Client: Which surface of the target, a bacterial HIT domain-containing protein, does this nanobody cover?

The target is: MSPLDPRLGADTLSLGTVYGSRLLLMNNALLPWFILVPDTPHIELFELPAAQQSALLTAVNALSELLKTDLAAQKINVATIGNVVAQLHVHVVGRREDDFCWPGVVWGWGTQQRRAYAPDEATRIAAVVRTRLGTAFEPL

The starting binder is: QLQLVESGGGLVQAGGSLRLSCTASGSTFLMGWFRQGPGKEREFVAYINYITDRTYYADSVKGRFTISRDNAKNTLYLQMNSLKSEDTAVYYCAAQEDPNSITVVWGKGTRVTVSS

The two are predicted to dock like this:
Amino acid sequence: MSPLDPRLGADTLSLGTVYGSRLLLMNNALLPWFILVPDTPHIELFELPAAQQSALLTAVNALSELLKTDLAAQKINVATIGNVVAQLHVHVVGRREDDFCWPGVVWGWGTQQRRAYAPDEATRIAAVVRTRLGTAFEPL
Amino acid sequence: QLQLVESGGGLVQAGGSLRLSCTASGSTFLMGWFRQGPGKEREFVAYINYITDRTYYADSVKGRFTISRDNAKNTLYLQMNSLKSEDTAVYYCAAQEDPNSITVVWGKGTRVTVSS
Repeated sequence: MSPLDPRLGADTLSLGTVYGSRLLLMNNALLPWFILVPDTPHIELFELPAAQQSALLTAVNALSELLKTDLAAQKINVATIGNVVAQLHVHVVGRREDDFCWPGVVWGWGTQQRRAYAPDEATRIAAVVRTRLGTAFEPL
Repeated sequence: QLQLVESGGGLVQAGGSLRLSCTASGSTFLMGWFRQGPGKEREFVAYINYITDRTYYADSVKGRFTISRDNAKNTLYLQMNSLKSEDTAVYYCAAQEDPNSITVVWGKGTRVTVSS
């Protein structure tokens, strides 16, 4: 598994892997925000082998469905940016019309407004992921 | 550039009340208050989403603080009632001008000291 950039690690909780990508949870309990980090030295999606691109999209779609079904999201935002941390990572963010910055993106106000997960809250999210994704999810 | 000017800080006894003001030089999307107590990280207090008209409060202030606005003056108010020593902090006004921006603009802050 390629090493995780420390800047991705610093603000997240590592949950395990999903379809071969690292699954991170942004440590902000104000909204459910996953990050997928594929095992690759490449920094762009188009550089991944086709099989890895398919696995990554499968993971994005599975997390998106989980967010809507189990974590009360009304809309999903999916983005890959990489301007600060070049290591390829995909955000999958559950949004609600009453969340802290609707209809804006989470990278403005959201970088200033945070509430860390309590340990039991993070454990419950990991349990939801295990239940929904089954054998596709490998916990830490 | 959007500018924010806070006022209304001061010394107040526990149980008392204080009203903070923040005047913006233009329209805002999100506008509200954060605070930083001695030796603590800056924390969210309250804000208004001007697109959805929703207001948001930190759990620690819910029921005691009320956020309101005067659109004619581009001014946001924070009415702080039932003040506690834990509310002692520098209070910062913050705003995001529109939903397509990621820039958050900060005021210089106004100090609130709650004495026993």

Consultant: It covers a loop and short helical stretch, roughly target Asp98 to Gln113, including Phe100, Pro103 and Trp109. Numbering is sequential along each chain, with no antibody scheme. All structures and outcomes here are computed, not measured.

Client: The first trial is Leu30Ala. Binder Leu30 rests against target Cys101 and Trp109. What happens?

Consultant: It ranks far worse than the parent sequence, meaning the best design so far. No reliable binding arrangement emerges, perhaps because alanine leaves a nonpolar space unfilled.

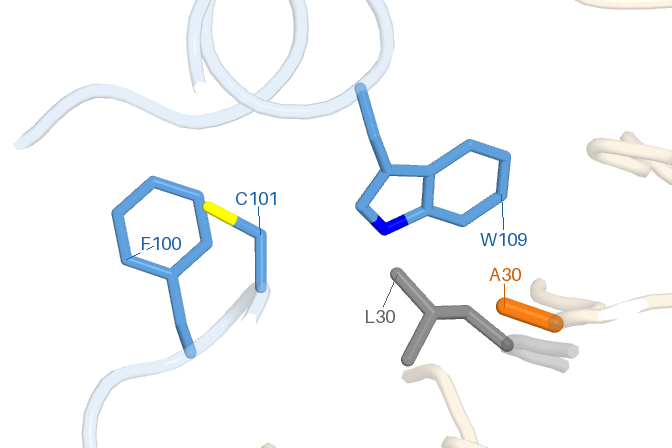
Leu30Ala beside target Phe100, Cys101 and Trp109, with the old side chain gray, the new one orange and target residues blue. Here and below, any dashes link polar atoms that lie close in one sampled model; a bond that most other predictions lack is treated as absent in the text.

Client: What about Leu30Phe, at that same contact with target Cys101 and Trp109?

Consultant: The swap is predicted to be harmful. The binder's placement is again uncertain, so being hydrophobic seems insufficient without leucine's shape.

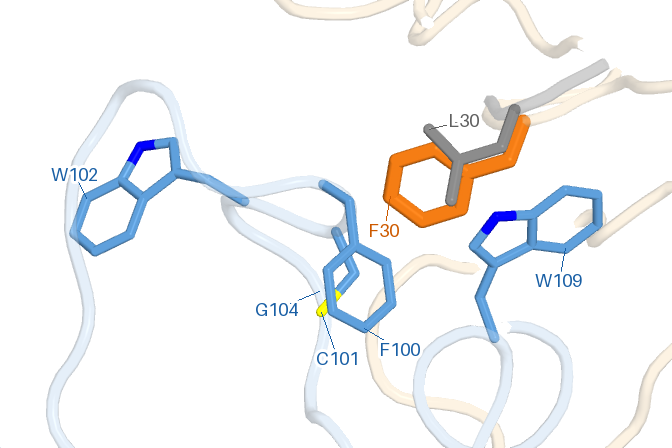
Leu30Phe with target Phe100, Cys101, Trp102 and Trp109.

Client: Binder Gln96 hydrogen-bonds to the backbone of target Trp109. How does Gln96Glu do?

Consultant: It ranks about the same and is not kept. Glutamate retains the bond and also leans against that tryptophan. Binder Pro99 gains a backbone bond to target Val105, while packing with target Cys101, Trp102 and Gly108 is reduced, so the changes may cancel.

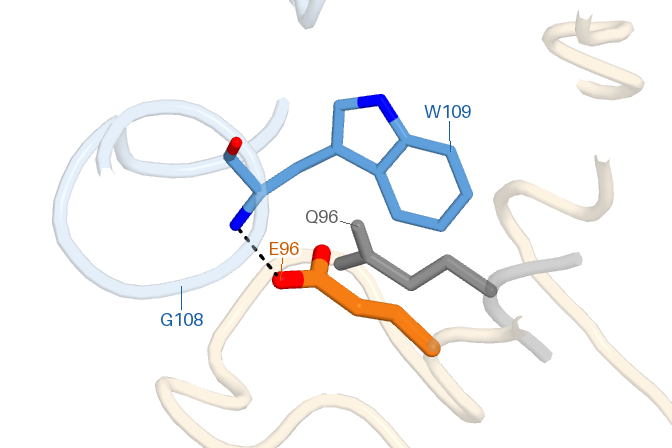
Gln96Glu beside target Gly108 and Trp109.

Client: And Leu30Arg, putting a charge where leucine meets target Cys101 and Trp109?

Consultant: That is expected to hurt badly. The complex has no dependable geometry, and a long, charged side chain probably suits this nonpolar spot poorly.

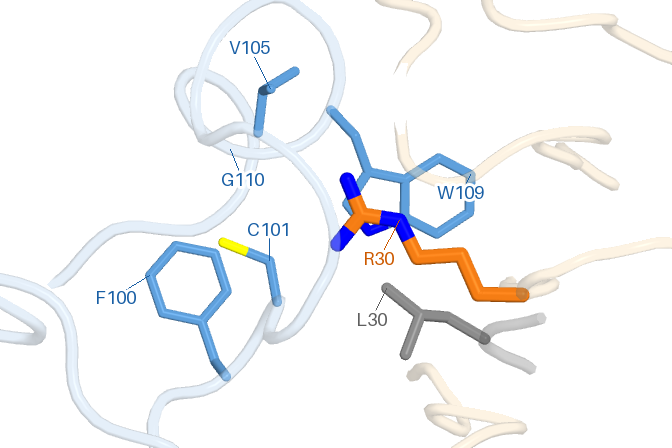
Leu30Arg with target Phe100, Cys101, Val105 and Trp109.

Client: Binder Asn49 hydrogen-bonds to the backbone of target Trp102. What does Asn49Gly do?

Consultant: It is predicted to weaken binding greatly, and the binder cannot be placed with confidence. Glycine has no side chain to make that bond and may also loosen the binder's backbone.

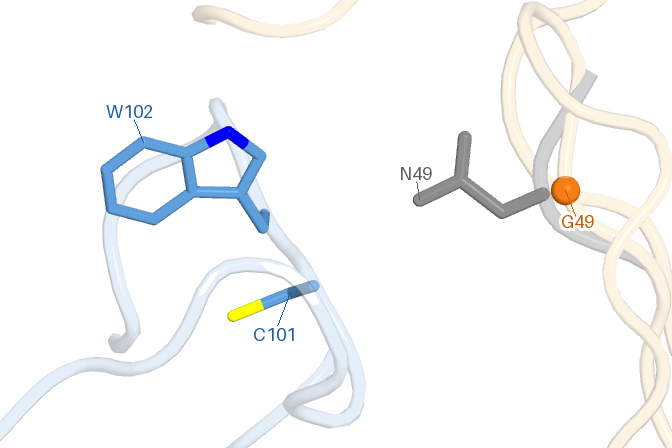
Asn49Gly laid onto the parent sequence's pose, near target Cys101 and Trp102.

Client: Binder Tyr56 hydrogen-bonds to the backbone of target Asp98 and Asp99. How does Tyr56Asn fare?

Consultant: It ranks better and becomes the parent sequence. Asparagine makes no lasting target contact. Binder Pro99 gains a backbone bond to target Val105, while binder Ile102 loses touch with target Gly108. Removing the ring may let the binder settle differently, though the contacts alone don't explain the gain.

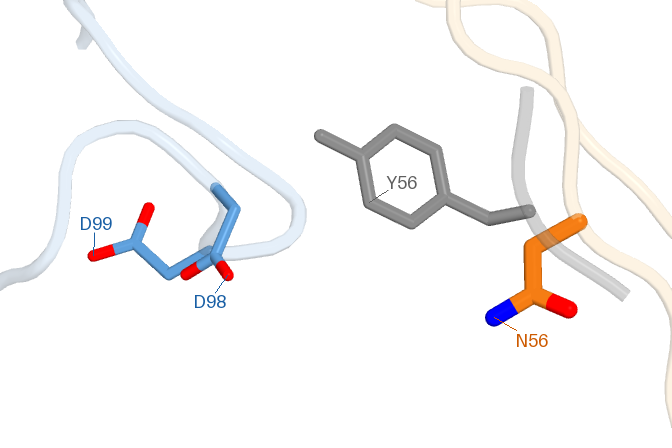
Tyr56Asn beside target Asp98 and Asp99.

Client: Leu30Val shortens the side chain touching target Cys101 and Trp109. What is the result?

Consultant: It underperforms the new parent sequence by a wide margin in silico. Valine reaches target Trp109 but not Cys101, suggesting that leucine's length and shape are needed to span both.

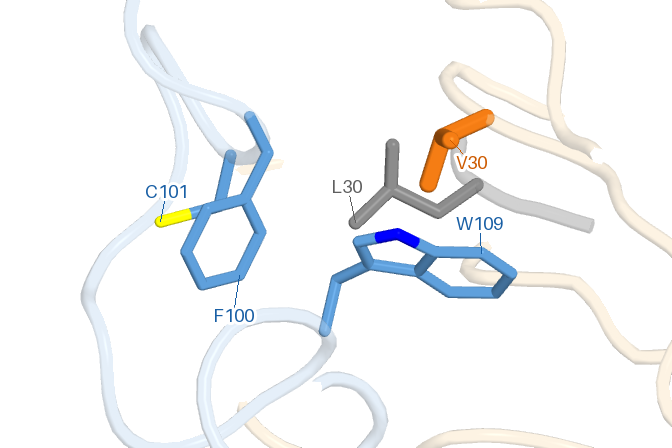
Leu30Val with target Phe100, Cys101 and Trp109.

Client: Binder Ala94 also lies against target Trp109. What about Ala94Phe?

Consultant: This trial ranks far worse. No trustworthy arrangement appears, likely because the ring claims space that the target's tryptophan needs.

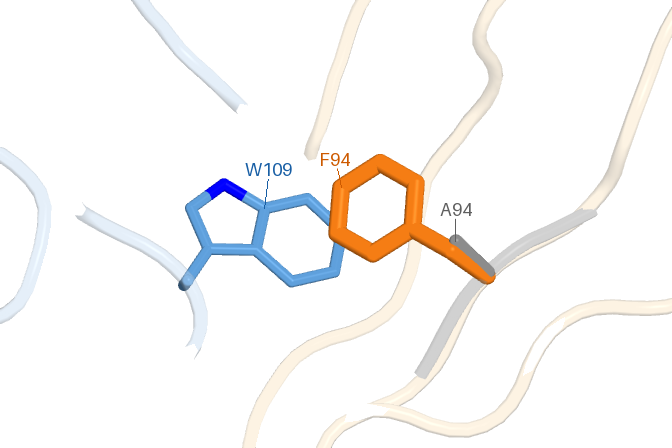
Ala94Phe laid onto the parent sequence's pose, next to target Trp109.

Client: How about Gln96Asp, replacing the glutamine bonded to the backbone of target Trp109?

Consultant: It is predicted to be helpful, and joins Tyr56Asn in the parent sequence. Aspartate keeps the bond and nestles against target Gly108 and Trp109. Since glutamate makes little difference, the shorter reach may matter more than the charge, although the two swaps start from different parent sequences.

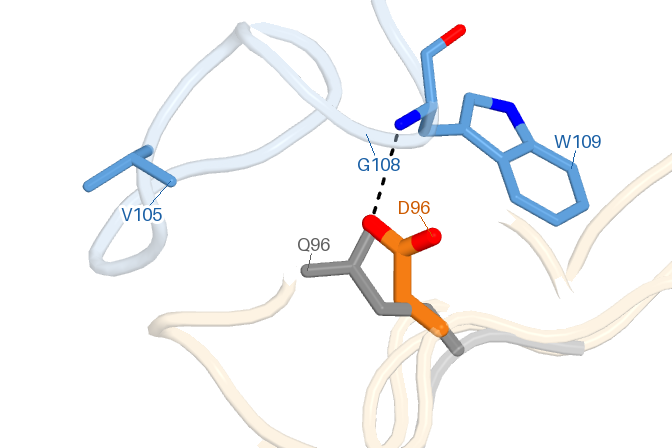
Gln96Asp with target Val105, Gly108 and Trp109.

Client: Binder Ile102 sits against target Trp107. What follows from Ile102Glu?

Consultant: Binding is predicted to weaken sharply. Glutamate touches target Ile81 as well as Trp107, and binder Asp96 loses its bond to target Trp109. Holding a charge between hydrophobic side chains is probably costly.

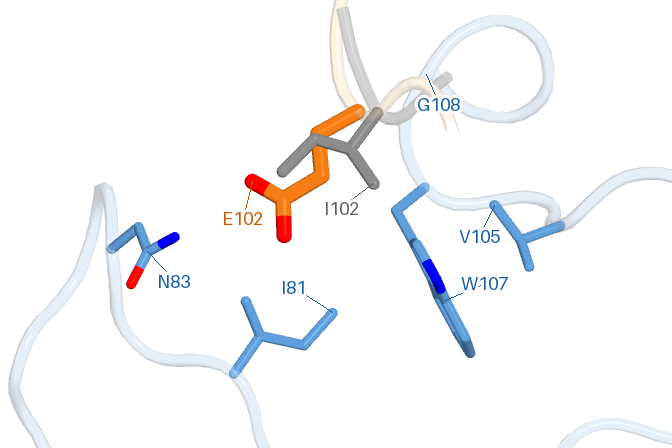
Ile102Glu among target Ile81, Asn83, Val105 and Trp107.

Client: Binder Val104 now contacts target Gly108 and Gln112. And Val104Ala?

Consultant: It is expected to hurt a great deal. Alanine only grazes target Gly108 and Trp109. Binder Arg42 loses its hydrogen bond to target Gln112, and the bond to target Phe100's backbone passes from binder Tyr47 to Asn49. Valine's bulk may keep the target's helix seated.

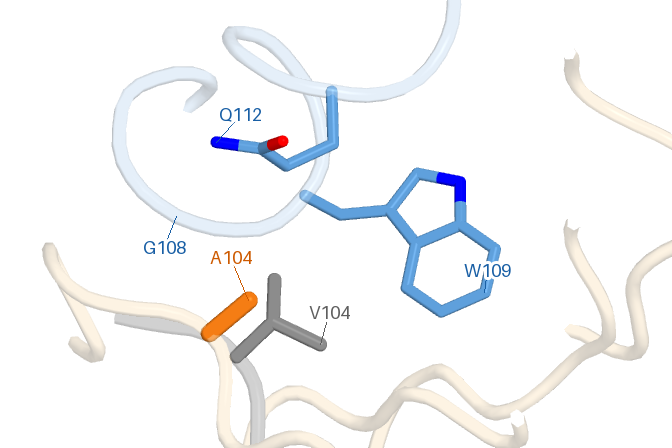
Val104Ala beside target Gly108, Trp109 and Gln112.

Client: Binder Tyr47 bonds to the backbone of target Phe100 and presses against Phe100, Trp109 and Gln113. How does Tyr47Ser compare?

Consultant: It outperforms the parent sequence in silico and is carried forward. Serine just brushes target Trp109 and Gln113, and binder Asp96 loses its bond to target Trp109. These losses don't explain the improvement; relief of crowding is one possibility.

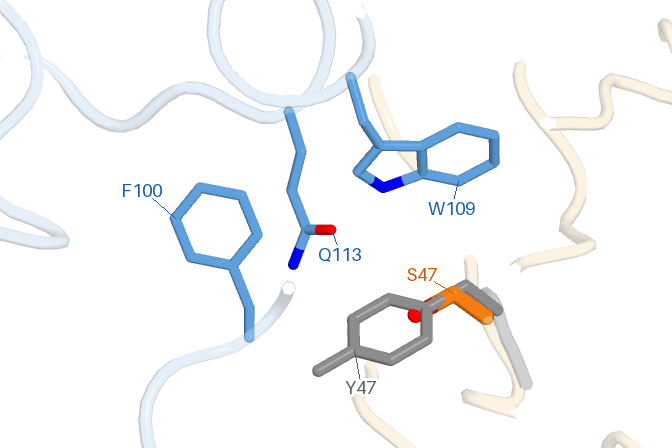
Tyr47Ser with target Phe100, Trp109 and Gln113.

Client: Binder Pro99 shares a backbone-to-backbone hydrogen bond with target Val105. What does Pro99Val change?

Consultant: The swap is predicted to be harmless but no better, so proline stays. Valine keeps the bond and adds contact with target Pro103 and Gly104. The backbone may be what counts here.

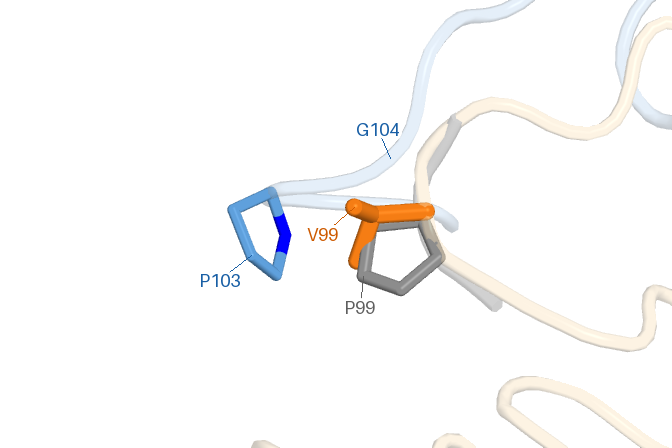
Pro99Val beside target Pro103 and Gly104.

Client: Binder Asn100 only skims target Val105. What about Asn100Tyr?

Consultant: It ranks about level and is not adopted. Tyrosine's contact is just as faint, suggesting a peripheral position. Elsewhere, binder Phe29 reaches target Cys101 and binder Asn49 bonds to target Phe100's backbone, without evident benefit.

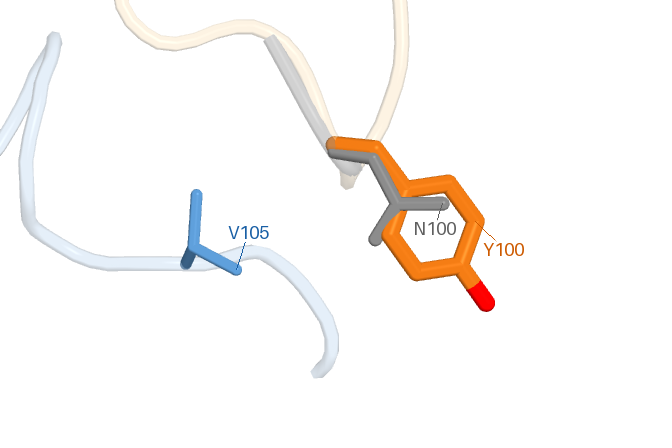
Asn100Tyr near target Val105.

Client: In the current parent sequence, binder Val104 meets target Gly108 and Trp109. How does Val104Lys do?

Consultant: It is predicted to be very harmful, leaving no convincing placement. Lysine is long and charged, and alanine is small, so the site appears to favor a medium-sized nonpolar side chain.

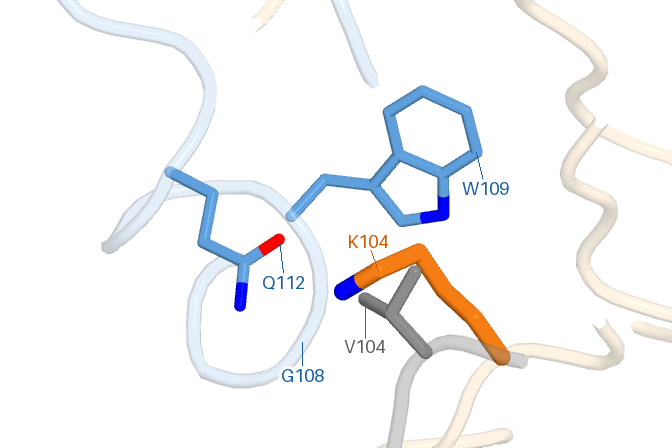
Val104Lys with target Gly108, Trp109 and Gln112.

Client: Binder Phe29 lies over target Pro103 and Gly104. What happens with Phe29Leu?

Consultant: It ranks worse, so phenylalanine stays. Leucine hardly reaches either residue; a flat ring probably covers this stretch of loop better.

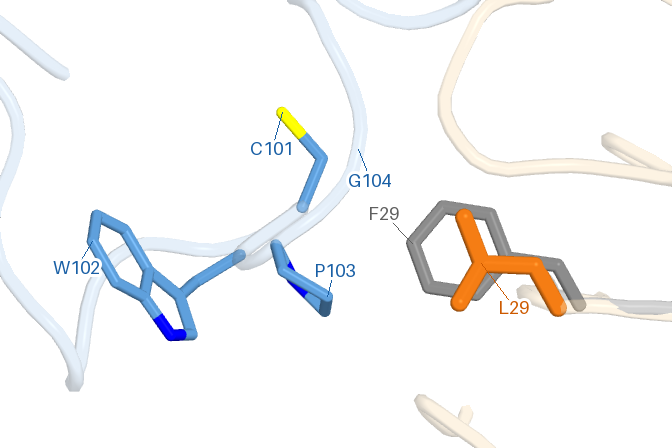
Phe29Leu beside target Cys101, Trp102, Pro103 and Gly104.

Client: Which design is best overall?

Consultant: The one combining Tyr47Ser, Tyr56Asn and Gln96Asp. It ranks far better than the start, and its interface is predicted with confidence.

Its sequence is: QLQLVESGGGLVQAGGSLRLSCTASGSTFLMGWFRQGPGKEREFVASINYITDRTNYADSVKGRFTISRDNAKNTLYLQMNSLKSEDTAVYYCAADEDPNSITVVWGKGTRVTVSS

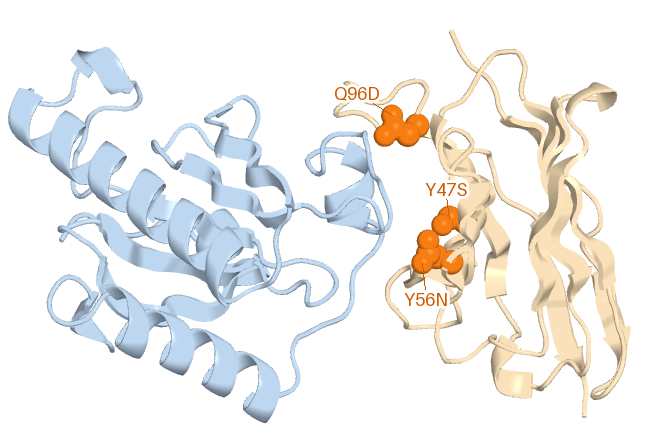
The whole final complex, with the target pale blue, the binder pale orange and the side chains changed by Tyr47Ser, Tyr56Asn and Gln96Asp as orange spheres.

Client: So what does this target want from a binder?

Consultant: The predictions favor a closely fitted, mostly nonpolar cradle for target Trp109. On the binder, that means leucine at 30, a small alanine at 94 and valine at 104, with a short aspartate at 96. Binder Phe34 lines it too, but is untested.

Around that center, they favor an aromatic ring at binder 29 over target Pro103 and Gly104, hydrophobic binder Ile102 against target Trp107, and binder Asn49 bonding to the backbone of target Trp102. Smaller polar residues are preferred to tyrosine at binder 47 and 56, despite making fewer contacts, while binder 99 and 100 each tolerate the swap tried.

They argue against the charged side chains tried at binder 30, 102 and 104, against enlarging 30 or 94, and against trimming 29, 30, 49 or 104.